# Changing a nanobody against a Peptidase C51 domain-containing protein

Target sequence: MMHDKAAEYIGINAERKRGLMNYYNENCARFVKPSRRYYIKDGDNWCAMFTSVIANMYGLSPDQFPYEVSVGEQVKLARQMGIYTANMELAKPDDLIIFDWQGVNGWPDHVGFIKEIKNGVITTIEGNYKGTVGGRIIAMNSKFINGVIRL

Starting nanobody, numbered sequentially along the chain: EVQLLESGGGLVQPGGSLRLSCAASGRTSSLAFMGWFRQAPGKGREFVATILLDSGSAYYGDSVKGRFTISRDNSKNTAYLQMNSLRAEDTAVYYCAALRRDGGRFNDAEDYNYWGQGTQVTVSS

Computed backbone of the complex, before any changes:
């Protein structure tokens, strides 16, 4: 499962984080259309990059996964691919959960993997969680959830 | 209210093992995770391990993966941390902590709602 691979990175240090960024630039960036292609740098927000790295390591093609470094652009691509939904009843482990913590403009600002869903509570694995990989629990009906990308 | 009663700890040689226990009492049905953080002198609290009580899913800090194992016994509302292959850098005060179901980051000490008093683990070189 992709969420198991993602969990292997919980608590990684800066050197291992750089390794993930190098992986993205070498293996994932080429799947982004040239007008959007961006080589991620230290200091950038990297939660969408992290999801792309894990998906690539797991073997997903660009026909199956919305490769991107921007959460907003990743969701936009997922909508074009027909795999985005705001209906949390459809959420499953390995889906991408999309957050809008700011709530101001409706533009999503964070992404992670769903690890498990039980008793109306979602457990996640997320990149760029205080500078490392981490996770959280959140109620399925939380106002901060924008939706999911179904994978 | 939840109270956490810790036991275990002590002095051990490098390569040795210790087992920590943490028993929860009170409104334990409100808890999602039980786990441990550790604090060496002059440092912040470092995530060690945590377990989701409902499923038994366990998560580990990068520095302890493969050496430490967290488990739980829901009939006793108790979590256990088996610490093997101990090293000098594992020397710290270990704090049991519990995270409520209403949300939070399970590897972030700031999000945990209930804390034990801490127990000293010393690995002498």
């Amino acid at each position: 499962m992709m969420h198991d691979k993602a969990a292997e990175y919980i608590g990684i240090n800066a050197e291992r984080k750089r390794g993930l960024m190098n992986y993205y630039n070498e293996n994932c960036a080429r799947f982004v259309k040239p007008s959007r292609r961006y080589y991620i740098k230290d200091g950038d927000n990297w939660c969408a990059m992290f999801t792309s790295v894990i998906a690539n390591m797991y073997g997903l093609s660009p026909d199956q996964f919305p490769y991107e470094v921007s959460v907003g652009e990743q969701v936009k691509l997922a909508r074009q691919m027909g795999i985005y939904t705001a209906n949390m009843e459809l959420a499953k482990p390995d889906d991408l959960i999309i957050f809008d913590w700011q709530g101001v403009n409706g533009w999503p600002d964070h992404v992670g993997f769903i690890k498990e869903i039980k008793n109306g509570v979602i457990t996640t694995i997320e990149g760029n969680y205080k500078g490392t990989v981490g996770g959280r629990i959140i109620a399925m009906n939380s106002k901060f959830i924008n939706g999911v990308i179904r994978l | 209210e939840v109270q956490l009663l810790e036991s275990g700890g002590g002095l051990v040689q490098p390569g040795g093992s210790l087992r920590l226990s943490c028993a929860a009492s009170g409104r334990t049905s409100s808890l999602a995770f039980m786990g441990w953080f550790r604090q060496a002198p002059g440092k912040g609290r470092e995530f060690v391990a945590t377990i989701l009580l409902d499923s038994g899913s366990a998560y580990y800090g990068d520095s302890v993966k493969g050496r430490f194992t967290i488990s739980r016994d829901n009939s006793k509302n108790t979590a256990y941390l088996q610490m093997n292959s101990l090293r000098a850098e594992d020397t710290a005060v270990y704090y049991c902590a519990a995270l409520r179901r209403d949300g939070g980051r399970f590897n972030d000490a700031e999000d945990y709602n209930y804390w034990g008093q801490g127990t000293q683990v010393t690995v002498s070189s």

All structures and binding outcomes here are computed predictions, not measurements.

## S57D/G104E

Problem: What is your best estimate: does S57D/G104E strengthen, weaken or preserve binding?

Solution: It greatly weakens predicted binding, so the starting sequence remains the working design. Binder S57 hydrogen-bonds to target E116, and binder G104 pairs backbones with target I137. The variant has no reliable placement. An acid beside E116 may be repelled, and a side chain at 104 may crowd the backbone pairing.

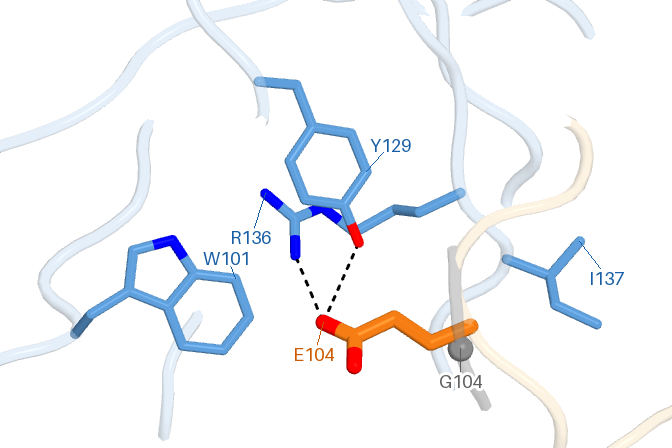
G104E, with the old residue gray, the new orange, and target W101, Y129, R136 and I137 blue. Throughout, dashed lines are the polar contacts of just the one model drawn; the text goes by what most predictions agree on, which may be fewer bonds.

## L52F/F106Y/D111E

Problem: Would I regret ordering L52F/F106Y/D111E, binding-wise?

Solution: No, predicted binding improves, and this becomes the working design. In CDR2, L52 touches only target E116, whereas the larger F52 also reaches V121, T123 and I137. In CDR3, Y106 gives up packing against target I10 and T123 but hydrogen-bonds to the T124 backbone, keeping its contacts with G135 and R136.

Binder position 111 has no steady contact before or after. Broader packing and the new hydroxyl are therefore the likelier contributors, though neither is isolated.

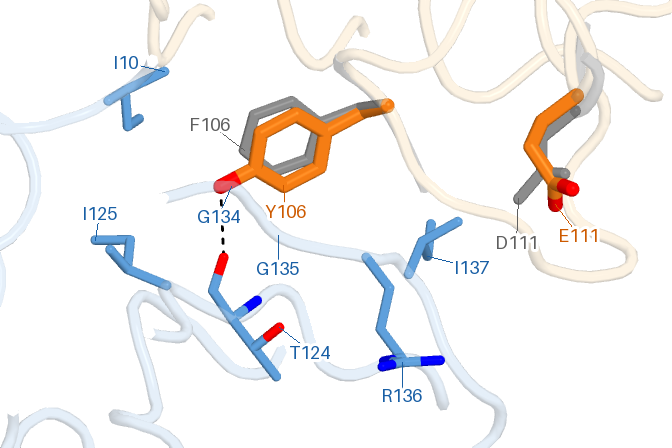
F106Y and D111E, shown with target I10, T124, G135 and R136.

## F33L/S55D/R105L

Problem: Determine whether binding rises after F33L/S55D/R105L.

Solution: No, predicted binding falls sharply, and the working design stands. Binder F33, in CDR1, rests against target T123 and I137, binder S55 hydrogen-bonds to target E116, and binder R105 lies against target Y129. The variant cannot be placed with confidence, perhaps because the leucines cover less surface and the aspartate faces another acid.

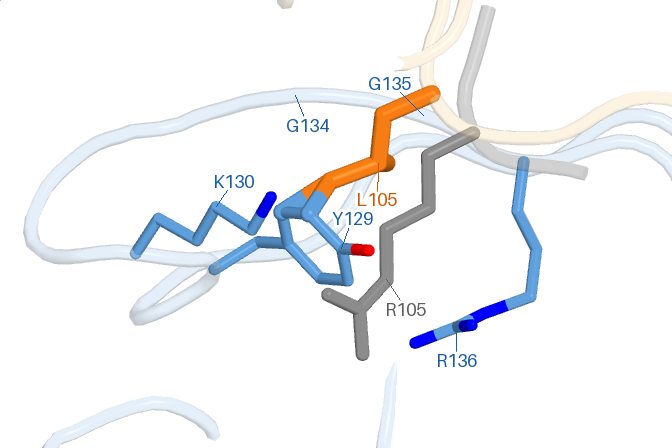
R105L, shown with target Y129, K130 and R136.

## S57R/Y59D

Problem: Classify the effect of S57R/Y59D on affinity: enhancing, neutral or detrimental?

Solution: Strongly detrimental in the prediction, so neither change is kept. Binder S57 bonds to target E116, while binder Y59 covers target I10 and K115 and hydrogen-bonds to T123. No dependable complex emerges. Arginine could complement E116 but may be too bulky, and aspartate probably replaces an aromatic surface poorly.

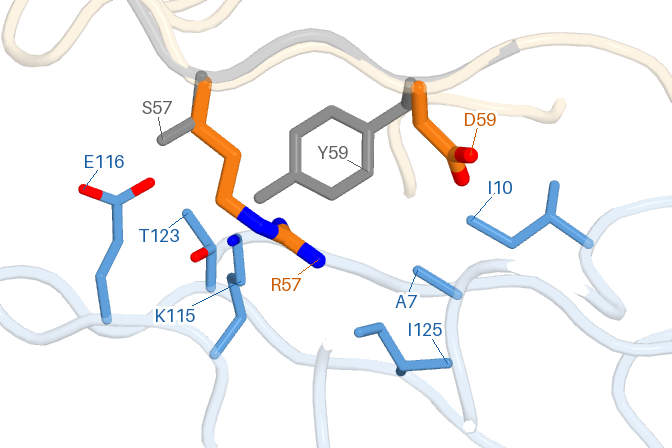
Y59D and S57R overlaid on the working design's pose, with target I10, K115, E116 and T123.

## Y59F/D108Y

Problem: What's the binding verdict on Y59F/D108Y?

Solution: Favorable: predicted binding is stronger, and both changes carry forward. Binder F59 loses the hydrogen bond to target T123 but still covers I10 and K115. In CDR3, Y108 trades a salt bridge with target K130 for a hydrogen bond to N128, and binder E110 also loses its bridge to K130.

Framework residues D62 and K65 gain contacts around target I10, which may outweigh those losses. Neither change can be credited alone.

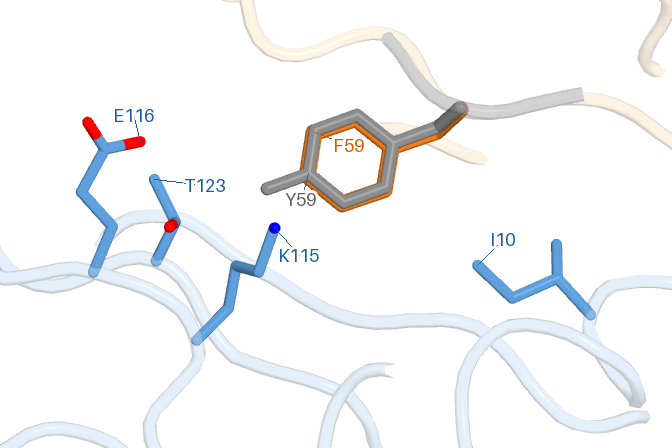
Y59F, shown with target I10, K115, E116 and T123.

## R105H/Y108D

Problem: Does R105H/Y108D leave affinity intact?

Solution: Predicted affinity actually increases, making this the working design. Binder R105 holds a positive charge close to target R136. The largely neutral H105 hydrogen-bonds to that arginine and nestles against both it and target Y129.

The restored binder D108 hydrogen-bonds to Y129, and both it and binder E110 regain salt bridges with target K130. Better charge matching plausibly explains the joint gain.

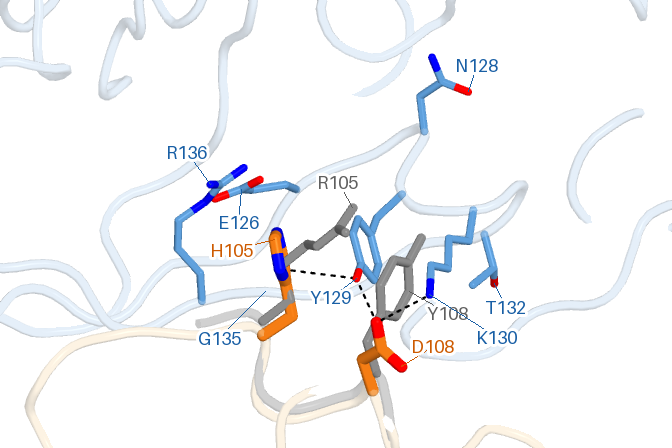
R105H and Y108D, shown with target N128, Y129, K130 and R136.

## R100T/G103E/H105F

Problem: Would you estimate that R100T/G103E/H105F strengthens, weakens or preserves binding?

Solution: It weakens binding greatly, by this prediction, and is set aside. In CDR3, R100 and G103 only graze target I137, while H105 bonds to target R136. The variant finds no convincing binding position. Phenylalanine's side chain cannot make that hydrogen bond, and losing glycine may restrict the loop.

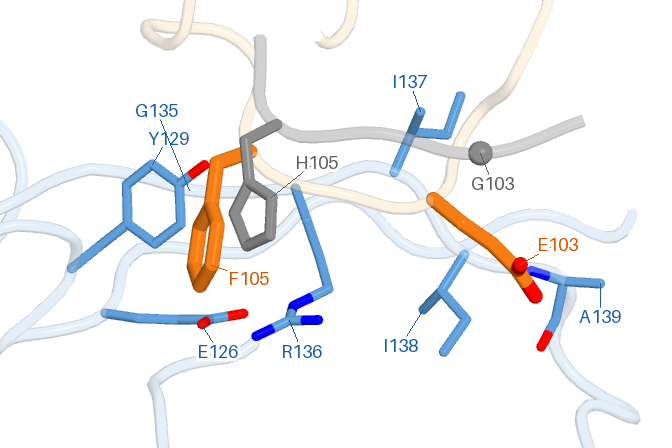
H105F and G103E overlaid on the working design's pose, with target Y129, R136 and I137.

## S55W/D108A

Problem: Is S55W/D108A something I'd regret ordering?

Solution: Probably; predicted binding gets much worse, so the working design stays. Binder W55 retains serine's contacts with target E116 and K118, but neighboring binder F52 and D54 lose packing there. Binder A108 still touches target Y129, without the hydrogen bond or the K130 salt bridge.

Crowding in CDR2 may contribute. The missing bridge is an incomplete explanation, since Y59F/D108Y improves without it.

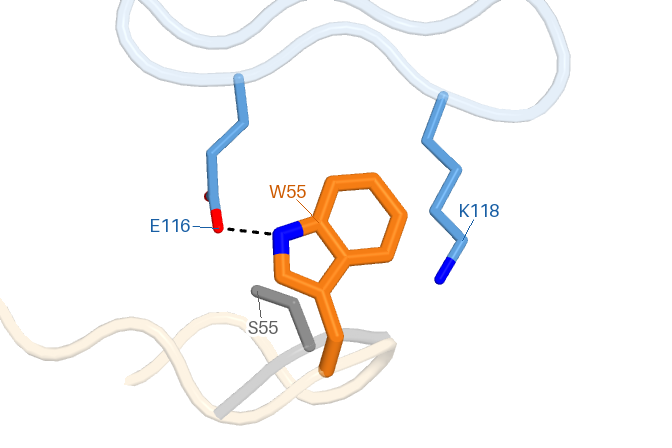
S55W, shown with target E116 and K118.

## S57N/F59Y/H105N

Problem: Determine whether S57N/F59Y/H105N raises binding.

Solution: No, modelled binding falls steeply, and the changes are dropped. Binder S57, F59 and H105 contact target E116, I10 and R136 respectively, but the variant's contacts are uncertain. Tyrosine at 59 is tolerated in earlier designs, so suspicion falls on the asparagines, which may misplace hydrogen bonds or sacrifice ring packing.

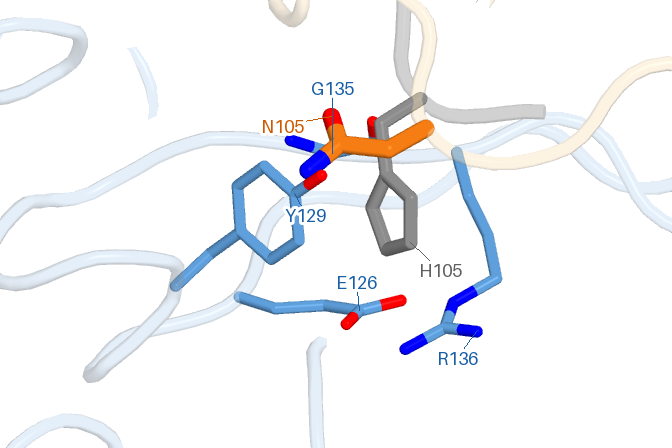
H105N overlaid on the working design's pose, with target Y129, G135 and R136.

## D54W/S55W/H105T

Problem: Is D54W/S55W/H105T enhancing, neutral or detrimental for affinity?

Solution: Severely detrimental, as computed, and it is not adopted. Binder D54 and S55 lie against target K118 and hydrogen-bond to N119 and E116 respectively. No trustworthy arrangement results. Adjacent tryptophans may overfill this polar turn, while threonine lacks the ring that binder H105 sets against target Y129 and R136.

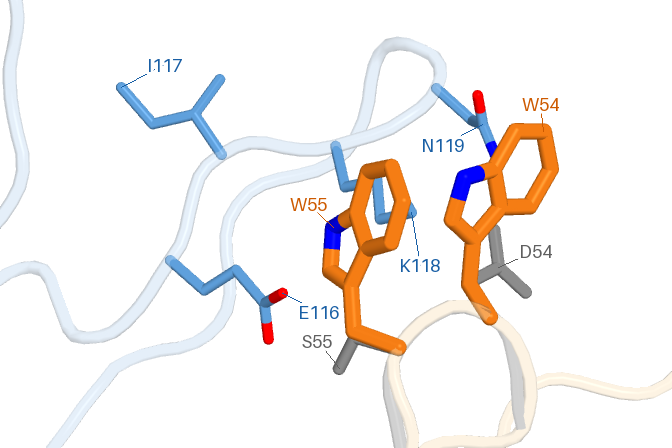
S55W and D54W overlaid on the working design's pose, with target E116, K118 and N119.

## Y106L/E111T

Problem: What's the verdict on binding for Y106L/E111T?

Solution: Unfavorable: weaker binding is predicted, and the working design holds. Binder L106 keeps the backbone pairing with target G135 and reaches I137, but loses the hydrogen bond to T124. Binder E111 only brushes target Y129 and T111 has no steady partner, so losing the tyrosine seems the likelier cause.

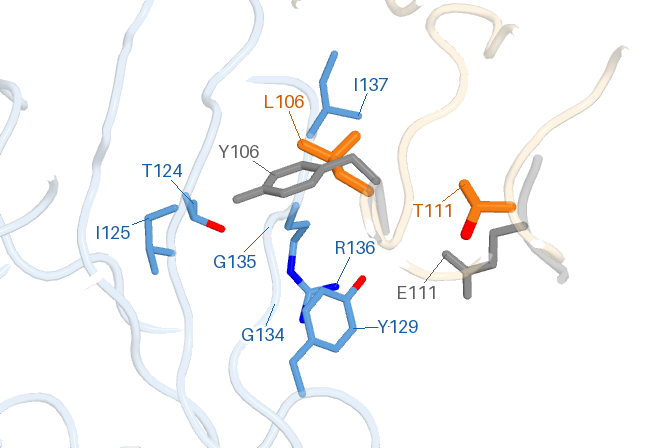
Y106L and E111T, shown with target T124, Y129, G135 and I137.

## Y106F/N107L

Problem: Is affinity intact after Y106F/N107L?

Solution: No, predicted affinity drops, and neither change stays. Binder F106 lacks the hydroxyl that bonds to target T124. Binder L107 adds packing against target I10 but forfeits asparagine's bond to the G135 backbone. The added nonpolar contact apparently does not repay the lost hydrogen bonds.

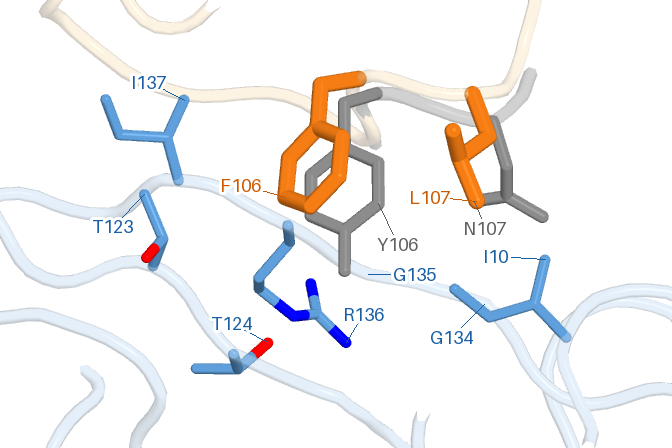
Y106F and N107L, shown with target I10, T124, G134 and G135.

## S55A/G104T

Problem: By your best estimate, does S55A/G104T strengthen, weaken or preserve binding?

Solution: It is expected to weaken binding greatly and is discarded. The variant has no credible docking position. Alanine removes the binder hydroxyl facing target E116, and branched threonine may distort the backbone that binder G104 presents to target I137.

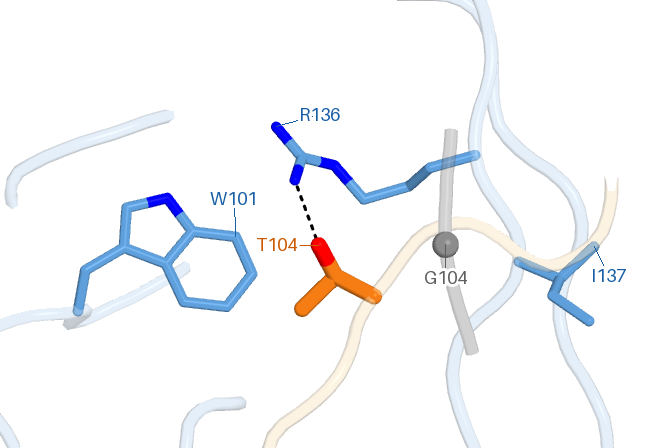
G104T, shown with target W101, R136 and I137.

## D54E/G104F

Problem: Binding-wise, would ordering D54E/G104F be cause for regret?

Solution: Probably; computed binding is far worse, leaving the working design unchanged. The new contacts cannot be read reliably. Glutamate keeps binder D54's charge but may overshoot its partner, target N119, while phenylalanine may not fit where glycine meets target I137.

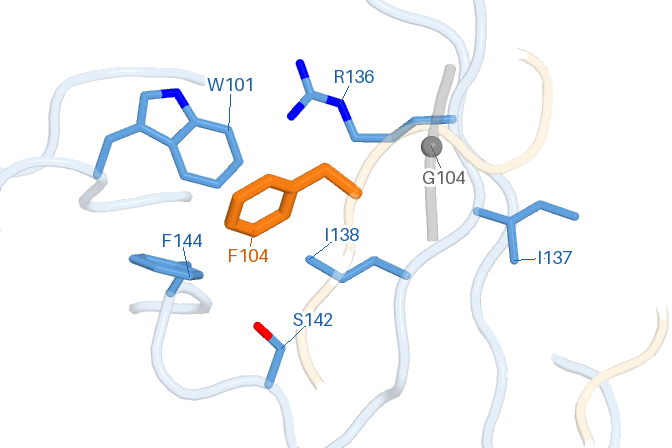
G104F, shown with target W101, R136, I137 and F144.

## F52H/S57G/Y106H

Problem: Determine whether binding rises with F52H/S57G/Y106H.

Solution: No, it is predicted to fall a long way, and nothing carries forward. The complex is too uncertain to assign contacts. Polar H52 may suit target V121 and I137 less well, G57 has no hydroxyl for target E116, and H106 may be too short to reach target T124.

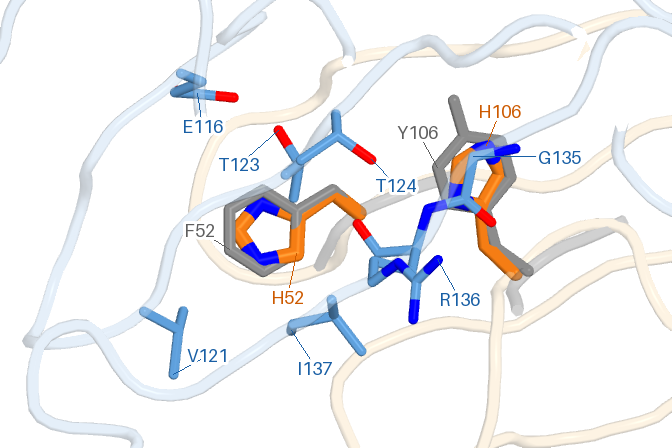
F52H and Y106H overlaid on the working design's pose, with target V121, T124 and I137.

## S55P/G104S

Problem: Classify S55P/G104S as enhancing, neutral or detrimental for affinity.

Solution: Highly detrimental by prediction, so the working design is retained. No well-defined binding mode appears. Proline removes binder S55's hydroxyl near target E116 and constrains the turn, and even serine at 104 may disturb backbone pairing with target I137.

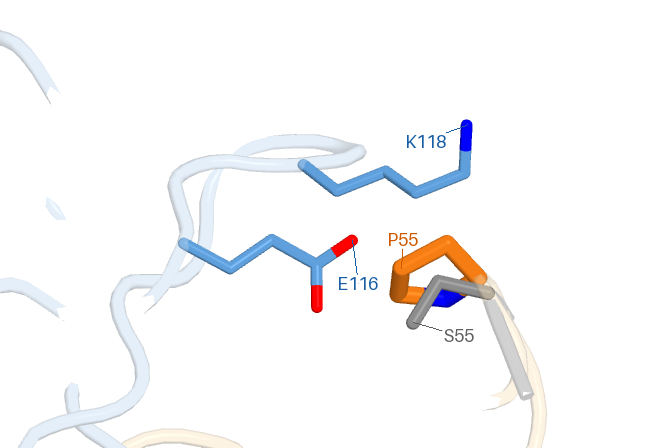
S55P overlaid on the working design's pose, with target E116 and K118.

## L52F/Y59F/R105H/F106Y/D111E

The best design overall comes from the R105H/Y108D variant and is predicted to bind far better than the start. It carries L52F/Y59F/R105H/F106Y/D111E, with position 108 back at its original aspartate.

Final sequence: EVQLLESGGGLVQPGGSLRLSCAASGRTSSLAFMGWFRQAPGKGREFVATIFLDSGSAFYGDSVKGRFTISRDNSKNTAYLQMNSLRAEDTAVYYCAALRRDGGHYNDAEEYNYWGQGTQVTVSS

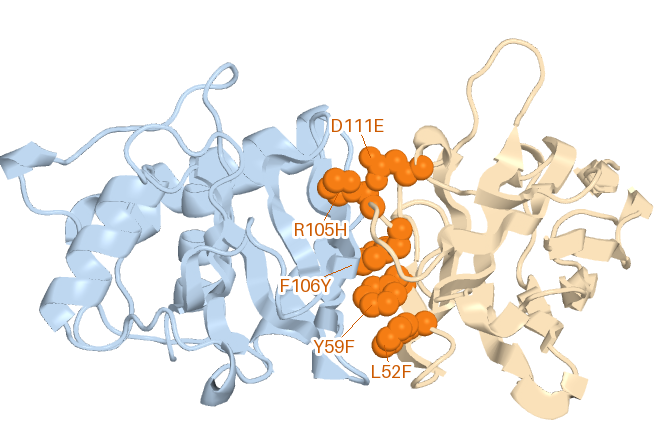
The final complex, with the target pale blue, the binder pale orange and side chains that differ from the start as orange spheres.

The predictions favor aromatic packing: binder F33 and F52 over target T123 and I137, and binder F59 against target I10 and K115. Nearby, they favor small polar residues, with binder S55 and S57 bonding to target E116 and binder D54 to target N119. Framework D62 adds a salt bridge to target R16.

In CDR3, they favor G104, Y106 and N107 for hydrogen bonds to the target's backbone, H105 beside target R136, and acidic D108 and E110 facing target K130.

Because the changes come in groups, rules for single positions remain inferences. Still, the predictions argue against replacing binder G104, putting acids or bulky residues at 55 and 57, and stripping the hydrogen-bonding groups from 106 and 107.